# Designing a minibinder against a gene transfer agent family protein

The target was a gene transfer agent family protein from Hyphomicrobiales, possibly a single domain of it. Its binding site combined a helical surface with neighbouring strands and loops. All structures and binding effects described here were computed, and none was measured.

Target sequence: MSSSGEISFAWGDGEHAFRLAIGGLRELQDKCNAGPGQIYTRLGDGTWRVDDIRETLRIGLIGGGMKPTDAHVLVTRYVDGRPLAENISPAMAVLGAALIGVPDDKVGETEAGMTQTEADASSSRPITPAAP

Starting 67-residue binder: NPPSLPDLEGLAILFKIFLKRYGIDLKKATDKQKDDVIDEIVDAADRAGLGVKPYYPAIKEFAKALN

Backbone model:
């Protein structure tokens, strides 16, 4: 099970990577005034707040590598400009992946970075894979 | 309480991603492969306290229908 929790799927205008690492989860917790587990529950039981959906996707995009200004544009178009319910399921997938982890892609992450431990992410520029 | 449709659809996204990460083609996945992956997801969610375990049968039915 990978510690990165990064997933990619078709959303908005194409395929996008989403990732909520600990820094993103802390930001989400602050923005939603609730812990990630509670946010997940609210998404699933219909008691969600707007930011439970919007901020999960926005922060997830940034954690997946998108520039903050680009993430802002995308959520403005595909979340703010559309019925919010369209994005409950994507938000649950992004948050769920972060909370439970996801398997590494078909090959072990060790091939691209330090397996070990606090490294991951495939990279031809070997700095640190921590960000996946 | 029964799972909501968004809950099932969100889990379906994760299920497809898990299959892909394991190199399993959804179209060719055996029932055992699907069951094992669903078990993994639900067990992990249960350990995280996400309250999905009571819906386990519904999750299995939904995931099997994704063929």
């Amino acid at each position: 099970m990978s510690s990165s929790g990064e997933i990619s799927f078709a959303w908005g205008d194409g395929e996008h990577a989403f990732r909520l690492a600990i820094g993103g989860l802390r930001e989400l917790q602050d923005k939603c005034n609730a812990g990630p587990g509670q946010i997940y529950t609210r998404l699933g039981d219909g008691t969600w707040r707007v930011d439970d959906i919007r901020e999960t996707l926005r922060i997830g995009l940034i954690g997946g590598g998108m520039k903050p200004t680009d993430a802002h544009v995308l959520v403005t178009r595909y979340v703010d400009g559309r019925p919010l319910a369209e994005n409950i399921s994507p938000a649950m997938a992004v948050l769920g992946a972060a909370l439970i982890g996801v398997p590494d892609d078909k090959v072990g992450e060790t091939e691209a970075g330090m397996t070990q431990t606090e490294a991951d992410a495939s990279s031809s520029r070997p700095i640190t894979p921590a960000a996946p | 309480n029964p799972p909501s449709l968004p809950d099932l659809e969100g889990l379906a996204i994760l299920f497809k991603i898990f299959l892909k990460r394991y190199g399993i083609d959804l179209k060719k996945a055996t029932d055992k492969q699907k069951d094992d992956v669903i078990d993994e997801i639900v067990d992990a969610a249960d350990r995280a306290g996400l309250g999905v375990k009571p819906y386990y049968p519904a999750i299995k039915e939904f995931a099997k229908a994704l063929n």

A script chose the mutations, and each mutant was compared with the working design, the best binder up to that point. Target residues are labelled as such; all others belong to the binder.

## Helix 1 and its neighbours

The first mutant combined L11→M and R21→F in helix 1. L11 grazed target Y40, while R21 lay along the target's P103–D105 loop and hydrogen-bonded to the backbone of target E6 and P103. The predicted grip was greatly loosened, and the binder could not be placed reliably. Phenylalanine cannot make arginine's side-chain hydrogen bonds, a plausible cause, although L11→M may have contributed.

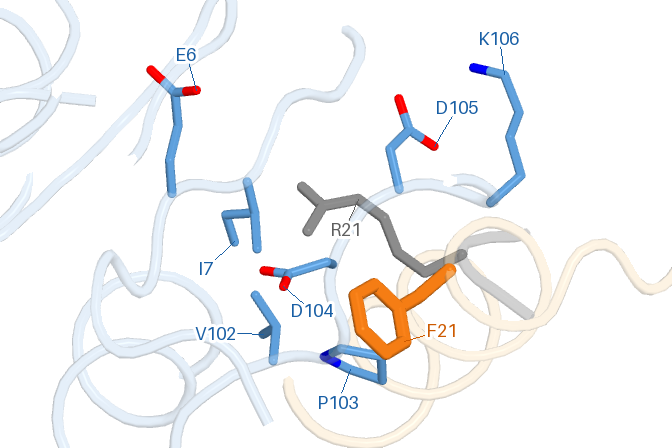
R21→F near target E6 and V102–K106, with the mutant laid onto the earlier pose; the old side chain is gray, the new one orange and target residues blue. These views use one predicted model apiece and draw its polar contacts as dashes; a bond that most other predictions lack is treated as absent in the text.

Next came I17→M in helix 1 and A44→I in helix 2, where the old residues touched target I7 and I100, respectively. Binding was expected to be much weaker than the working design's. M17 also reached target V102 and I44 still met target I100, but L14 lost target A93 and R21 lost its bond to target E6. The bulkier pair may have nudged helix 1 out of position.

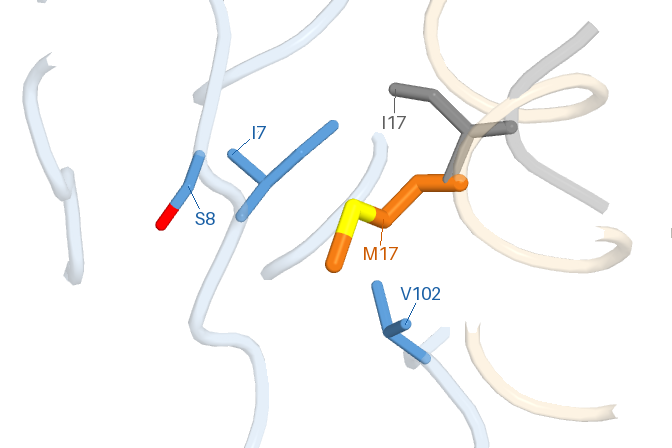
I17→M beside target I7, S8 and V102.

I17→V shortened the side chain resting on target I7, and A63→L changed a helix 3 residue with no lasting target contact. According to the model, the pair likely enhanced binding greatly, and it became the working design. V17 kept target I7, K20 gained a salt bridge to target E15, and R21 reached target V102. Valine may have let the helix settle, or leucine may have steadied the binder's fold; their effects were not separated.

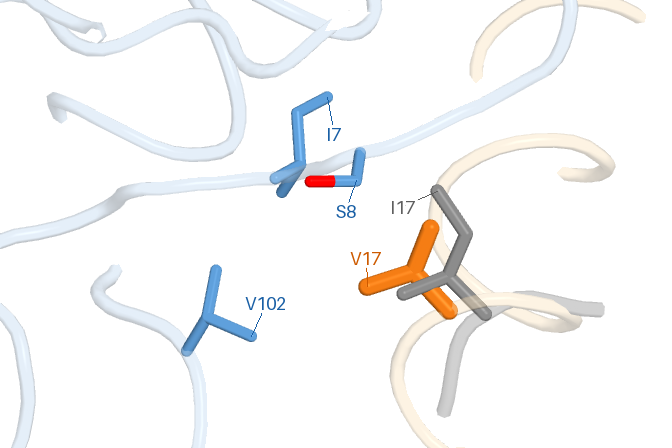
I17→V beside target I7, S8 and V102.

## The helical surface and the F9 strand

P6→D was paired with P54→K. P6, early in helix 1, touched target I88 and hydrogen-bonded through its backbone to target S89; P54 sat in a loop without steady target contact. The modelled grip was loosened. D6 kept those contacts and added a hydrogen bond to target S89, while K54 made none, so the interface did not explain the loss. Removing the loop's rigid proline may have been costly.

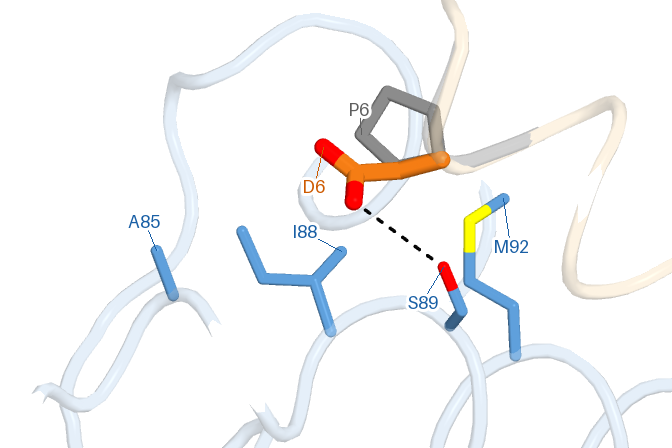
P6→D near target A85, I88, S89 and M92.

I13→T and L50→F altered two hydrophobic contacts: I13 in helix 1 rested on target F9 and A93, and the loop residue L50 on target Y40. Much weaker binding was expected, and the model found no convincing placement. Threonine offers less nonpolar surface, and phenylalanine may have crowded its site.

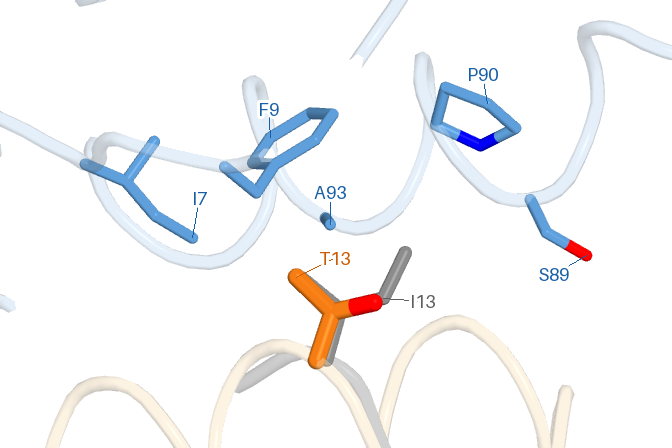
I13→T near target F9, P90 and A93.

I13→T appeared again with S4→A, at a loop serine that hydrogen-bonded to the backbone of target G44. The model suggested greatly diminished binding. A4 only brushed target G44 and D45, and K20's salt bridge disappeared, although T13 still touched target F9 and A93. A small polar residue may suit this hydrophobic patch poorly, but the missing serine hydroxyl could also have mattered.

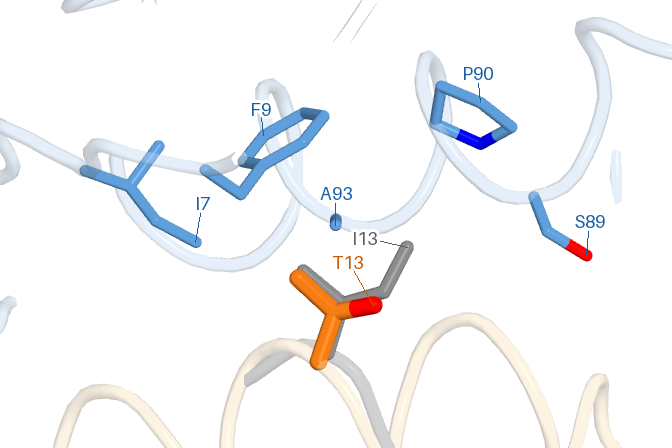
I13→T facing target I7, F9 and A93.

## The loop around target P103

R21→K and Y22→E changed adjacent helix 1 residues. R21 ran along target V102–D105, bonding to the backbone of target E6, P103 and K106, and Y22 leaned on target P103. The predicted hold slackened. K21 touched target V102 and D105 without those hydrogen bonds, and E22 scarcely reached target P103. Positive charge alone apparently could not replace arginine's flat guanidinium group, though the lost aromatic ring may share the blame.

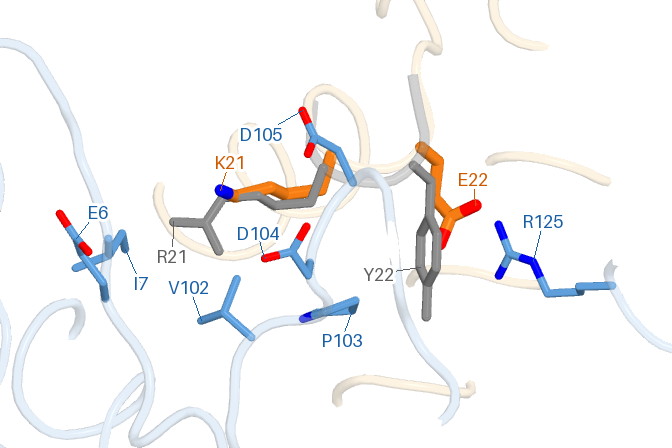
R21→K and Y22→E near target E6 and V102–D105.

R21→A truncated the same arginine, while E40→N changed a helix 2 residue that grazed target P103. Binding was expected to fall far below the working design's. A21 retained only target P103, N40 made no steady contact, and S4 lost its hydrogen bond. Alanine was probably too short to tie the target's two loops together.

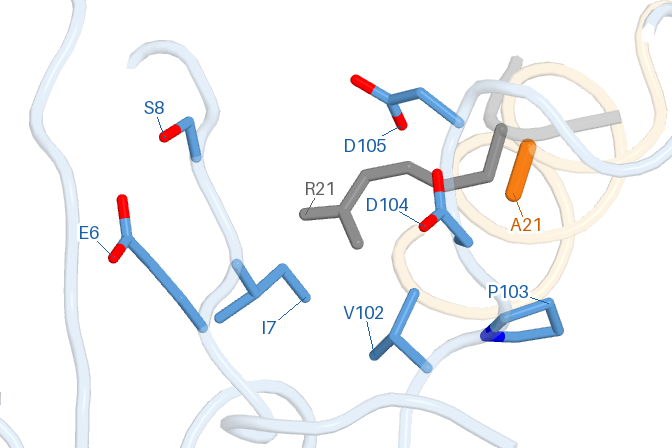
R21→A near target E6 and V102–D105.

R21→Y put a ring against those loops, alongside L5→Y at a helix 1 residue just brushing target S89. The model pointed to greatly diminished binding. Y21 bonded to the backbone of target E6 but lost the bonds to target P103 and K106. Y5 grazed target G44, and S4's bond to that residue vanished, suggesting disturbance at both ends of the helix.

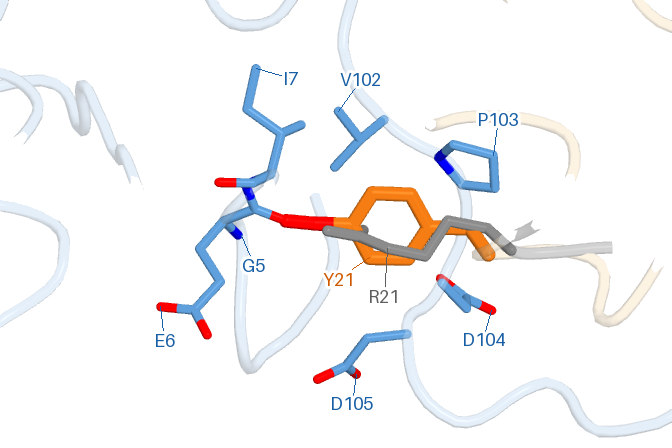
R21→Y near target E6, I7 and V102–D105.

## The face of helix 1

G10→K and L14→F enlarged residues facing a target helix: G10 skimmed target S89 and A93, and L14 lay against target A93 and A97. The predicted grip was greatly loosened, with no dependable bound arrangement. Small side chains let helices approach closely, so either addition could have wedged them apart.

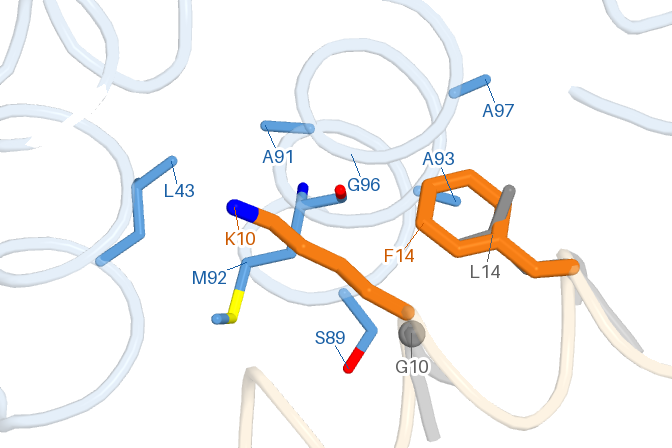
G10→K and L14→F near target S89, A93, G96 and A97, with the mutant laid onto the earlier pose.

F18→W enlarged the helix 1 ring covering target I100, V102 and P103; V52→L changed a loop residue without steady target contact. Much weaker binding was expected. W18 kept those partners and added target M1, and L52 stayed out of contact, but S4's hydrogen bond and K20's salt bridge were lost. The larger ring or the altered loop may have disturbed the binder's seating.

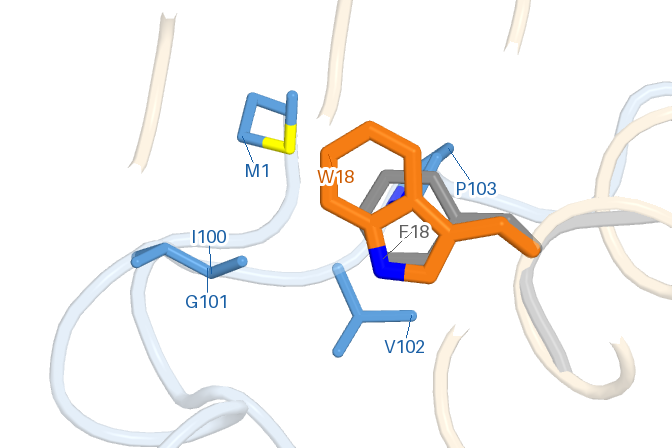
F18→W near target M1 and I100–P103.

F18→M and R21→D replaced both the ring and the arginine lying against the target's P103 loop. By the model's account, binding likely dropped sharply, and the complex could not be positioned with confidence. Aspartate would bring negative charge near target D104 and D105, while methionine lacks the ring's flat surface.

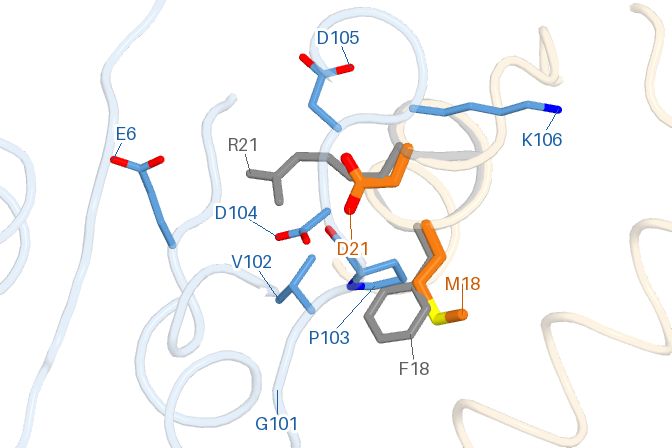
F18→M and R21→D near target E6 and G101–K106, with the mutant laid onto the earlier pose.

## The edges of the site

R21→L changed the loop-binding arginine, and A45→F enlarged a helix 2 residue in slight contact with target I100. The computed hold was greatly weakened, again without a reliable placement. Leucine cannot donate side-chain hydrogen bonds, and phenylalanine may not have fitted beside target I100.

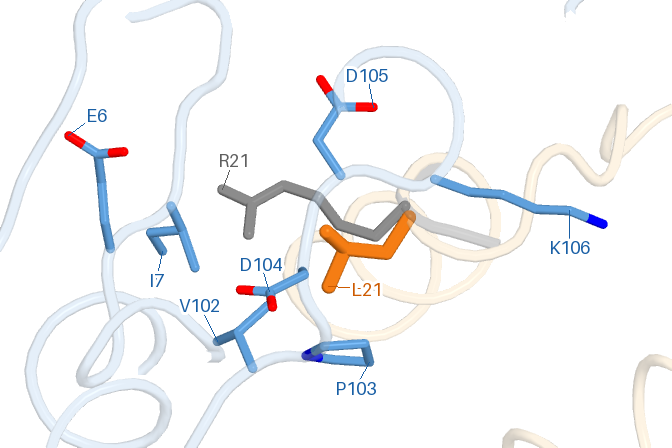
R21→L near target E6 and V102–K106, with the mutant laid onto the earlier pose.

L5→S and K20→H altered a glancing contact with target S89 and the salt bridge to target E15. Binding was expected to be on par with the working design, which was retained. Neither new residue touched the target steadily. The salt bridge thus seemed dispensable, perhaps because water competes well for exposed charges.

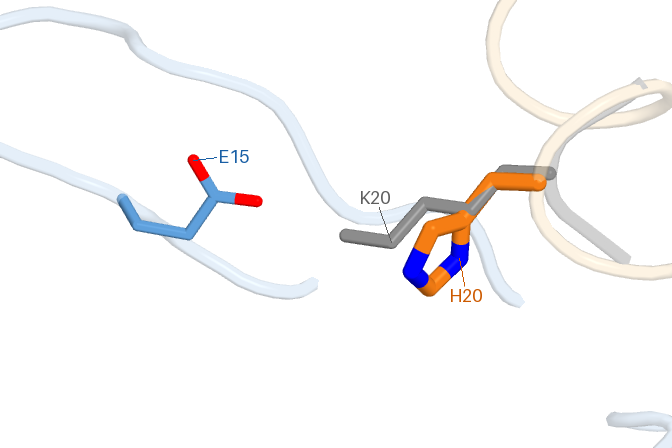
K20→H near target E15.

P6→D returned with D7→M in helix 1. P6 contacted target I88 and S89, while D7 touched target M92 and hydrogen-bonded to target Y40. The model indicated enhanced binding, and this mutant became the working design. D6 kept target I88 and M7 kept target M92, although their hydrogen bonds and K20's salt bridge were lost. Methionine plausibly suited the nonpolar surface better than aspartate did. Since P6→D had also appeared in a weaker mutant, D7→M was the likelier contributor, but it was never tested alone.

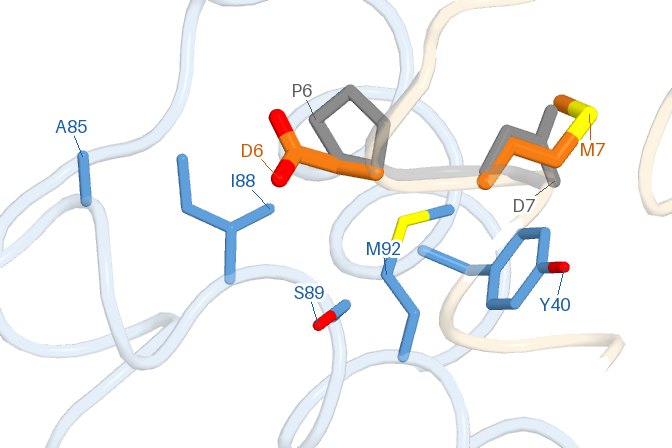
P6→D and D7→M near target Y40, I88, S89 and M92.

## The hydrophobic patches from F9 to P103

I13→R and F18→H introduced polar side chains where I13 met target F9 and A93, and F18 met target V102 and P103. The predicted grip was loosened. Both kept their partners, and R13 added target P90. The cost probably lay in holding polar groups against nonpolar surfaces.

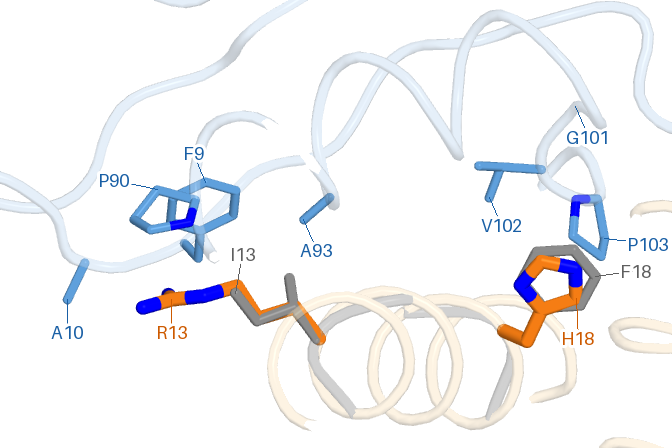
I13→R and F18→H near target F9, A93, V102 and P103, with the old binder laid onto the new pose.

V17→Y and R21→F put rings in place of the valine on target I7 and the arginine spanning the target's loops. Weaker binding was expected. Y17 bonded to the backbone of target E6 and reached target V102, while L14 exchanged target I100 for target I7. F21 lay along target P103–D105 without hydrogen bonds. Tyrosine may have partly compensated for the missing arginine.

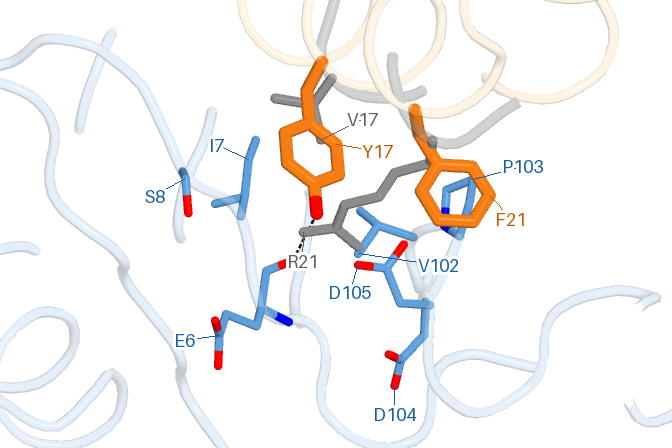
V17→Y and R21→F near target E6, I7 and V102–D105.

M7→F and V17→F made the contacts with target M92 and I7 aromatic. The model suggested essentially unchanged binding, and the working design stayed. F7 kept target M92 and F17 spread across target E6, I7, S8 and V102, but R21 lost target E6 and V102. Position 17 could apparently hold a ring, with its gains perhaps offset by the arginine's losses.

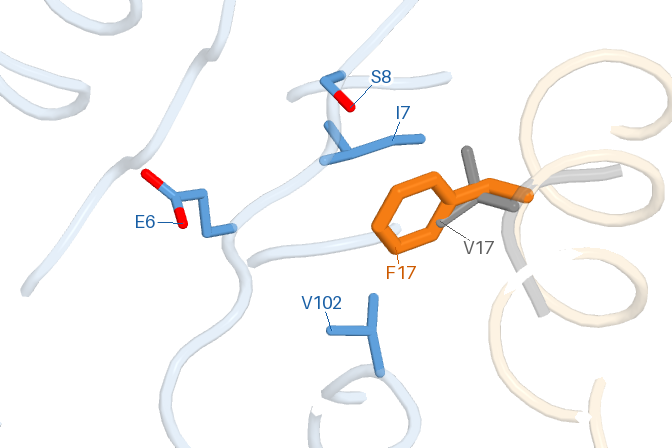
V17→F near target E6, I7, S8 and V102.

A44→I and A45→L enlarged the helix 2 alanines that rested on and grazed target I100, respectively. The modelled grip was greatly loosened. Both new residues touched target I100 and L45 reached target Y40, but the binder shifted, and L50 traded target L99 for target G37. As in the earlier mutants that enlarged these alanines, there was probably too little room.

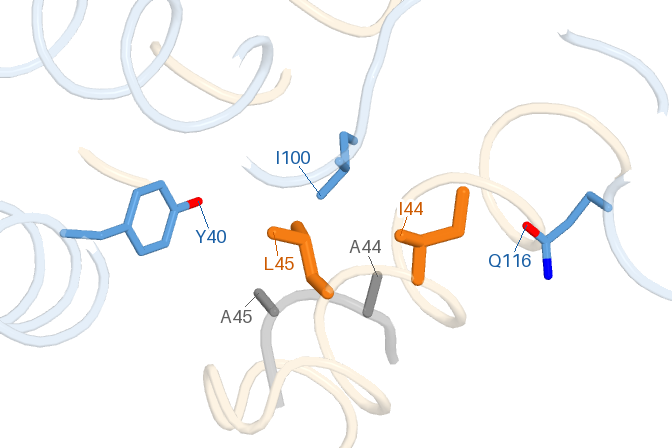
A44→I and A45→L near target Y40, I100 and Q116.

## The complex as a whole

The best design carried P6→D, D7→M, I17→V and A63→L. It was predicted to bind far better than the starting binder, with a confidently modelled interface.

Final sequence: NPPSLDMLEGLAILFKVFLKRYGIDLKKATDKQKDDVIDEIVDAADRAGLGVKPYYPAIKEFLKALN

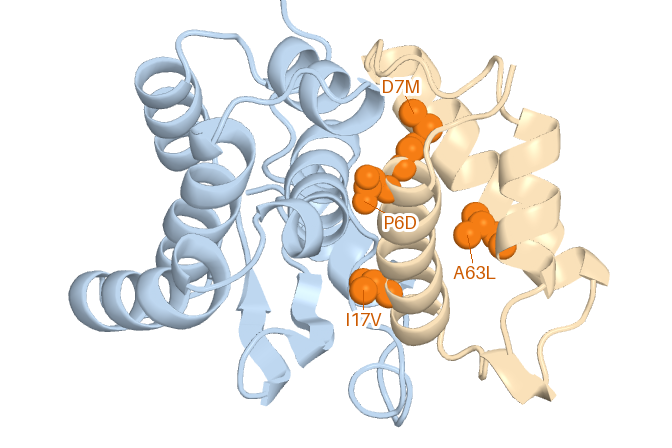
The final complex, with the target pale blue, the binder pale orange and side chains that differ from the start as orange spheres.

## What the target wants from a binder

Because mutations came in pairs, each positional preference was an inference. The predictions favored a largely hydrophobic face on helix 1: methionine or possibly phenylalanine at 7 against target M92, isoleucine at 13 against target F9 and A93, leucine at 14 against target A97 and I100, and valine at 17 against target I7, where phenylalanine also seemed tolerated. F18 and Y22 supplied rings against the target's P103 loop.

The most consistent preference was for arginine at 21, hydrogen-bonding to the target backbone at E6 and P103; every mutant that replaced it was predicted to bind more weakly. S4 bonding to target G44, D6 on target I88, A44 on target I100, and L50 on target Y40 and L99 completed the interface, while the salt bridge to target E15 appeared optional.

The predictions favored keeping positions 10, 44 and 45 small, avoiding polar residues at 13 and 18, and avoiding larger side chains at 14, 18 and 50. Extra contacts counted for little when they disturbed those already in place.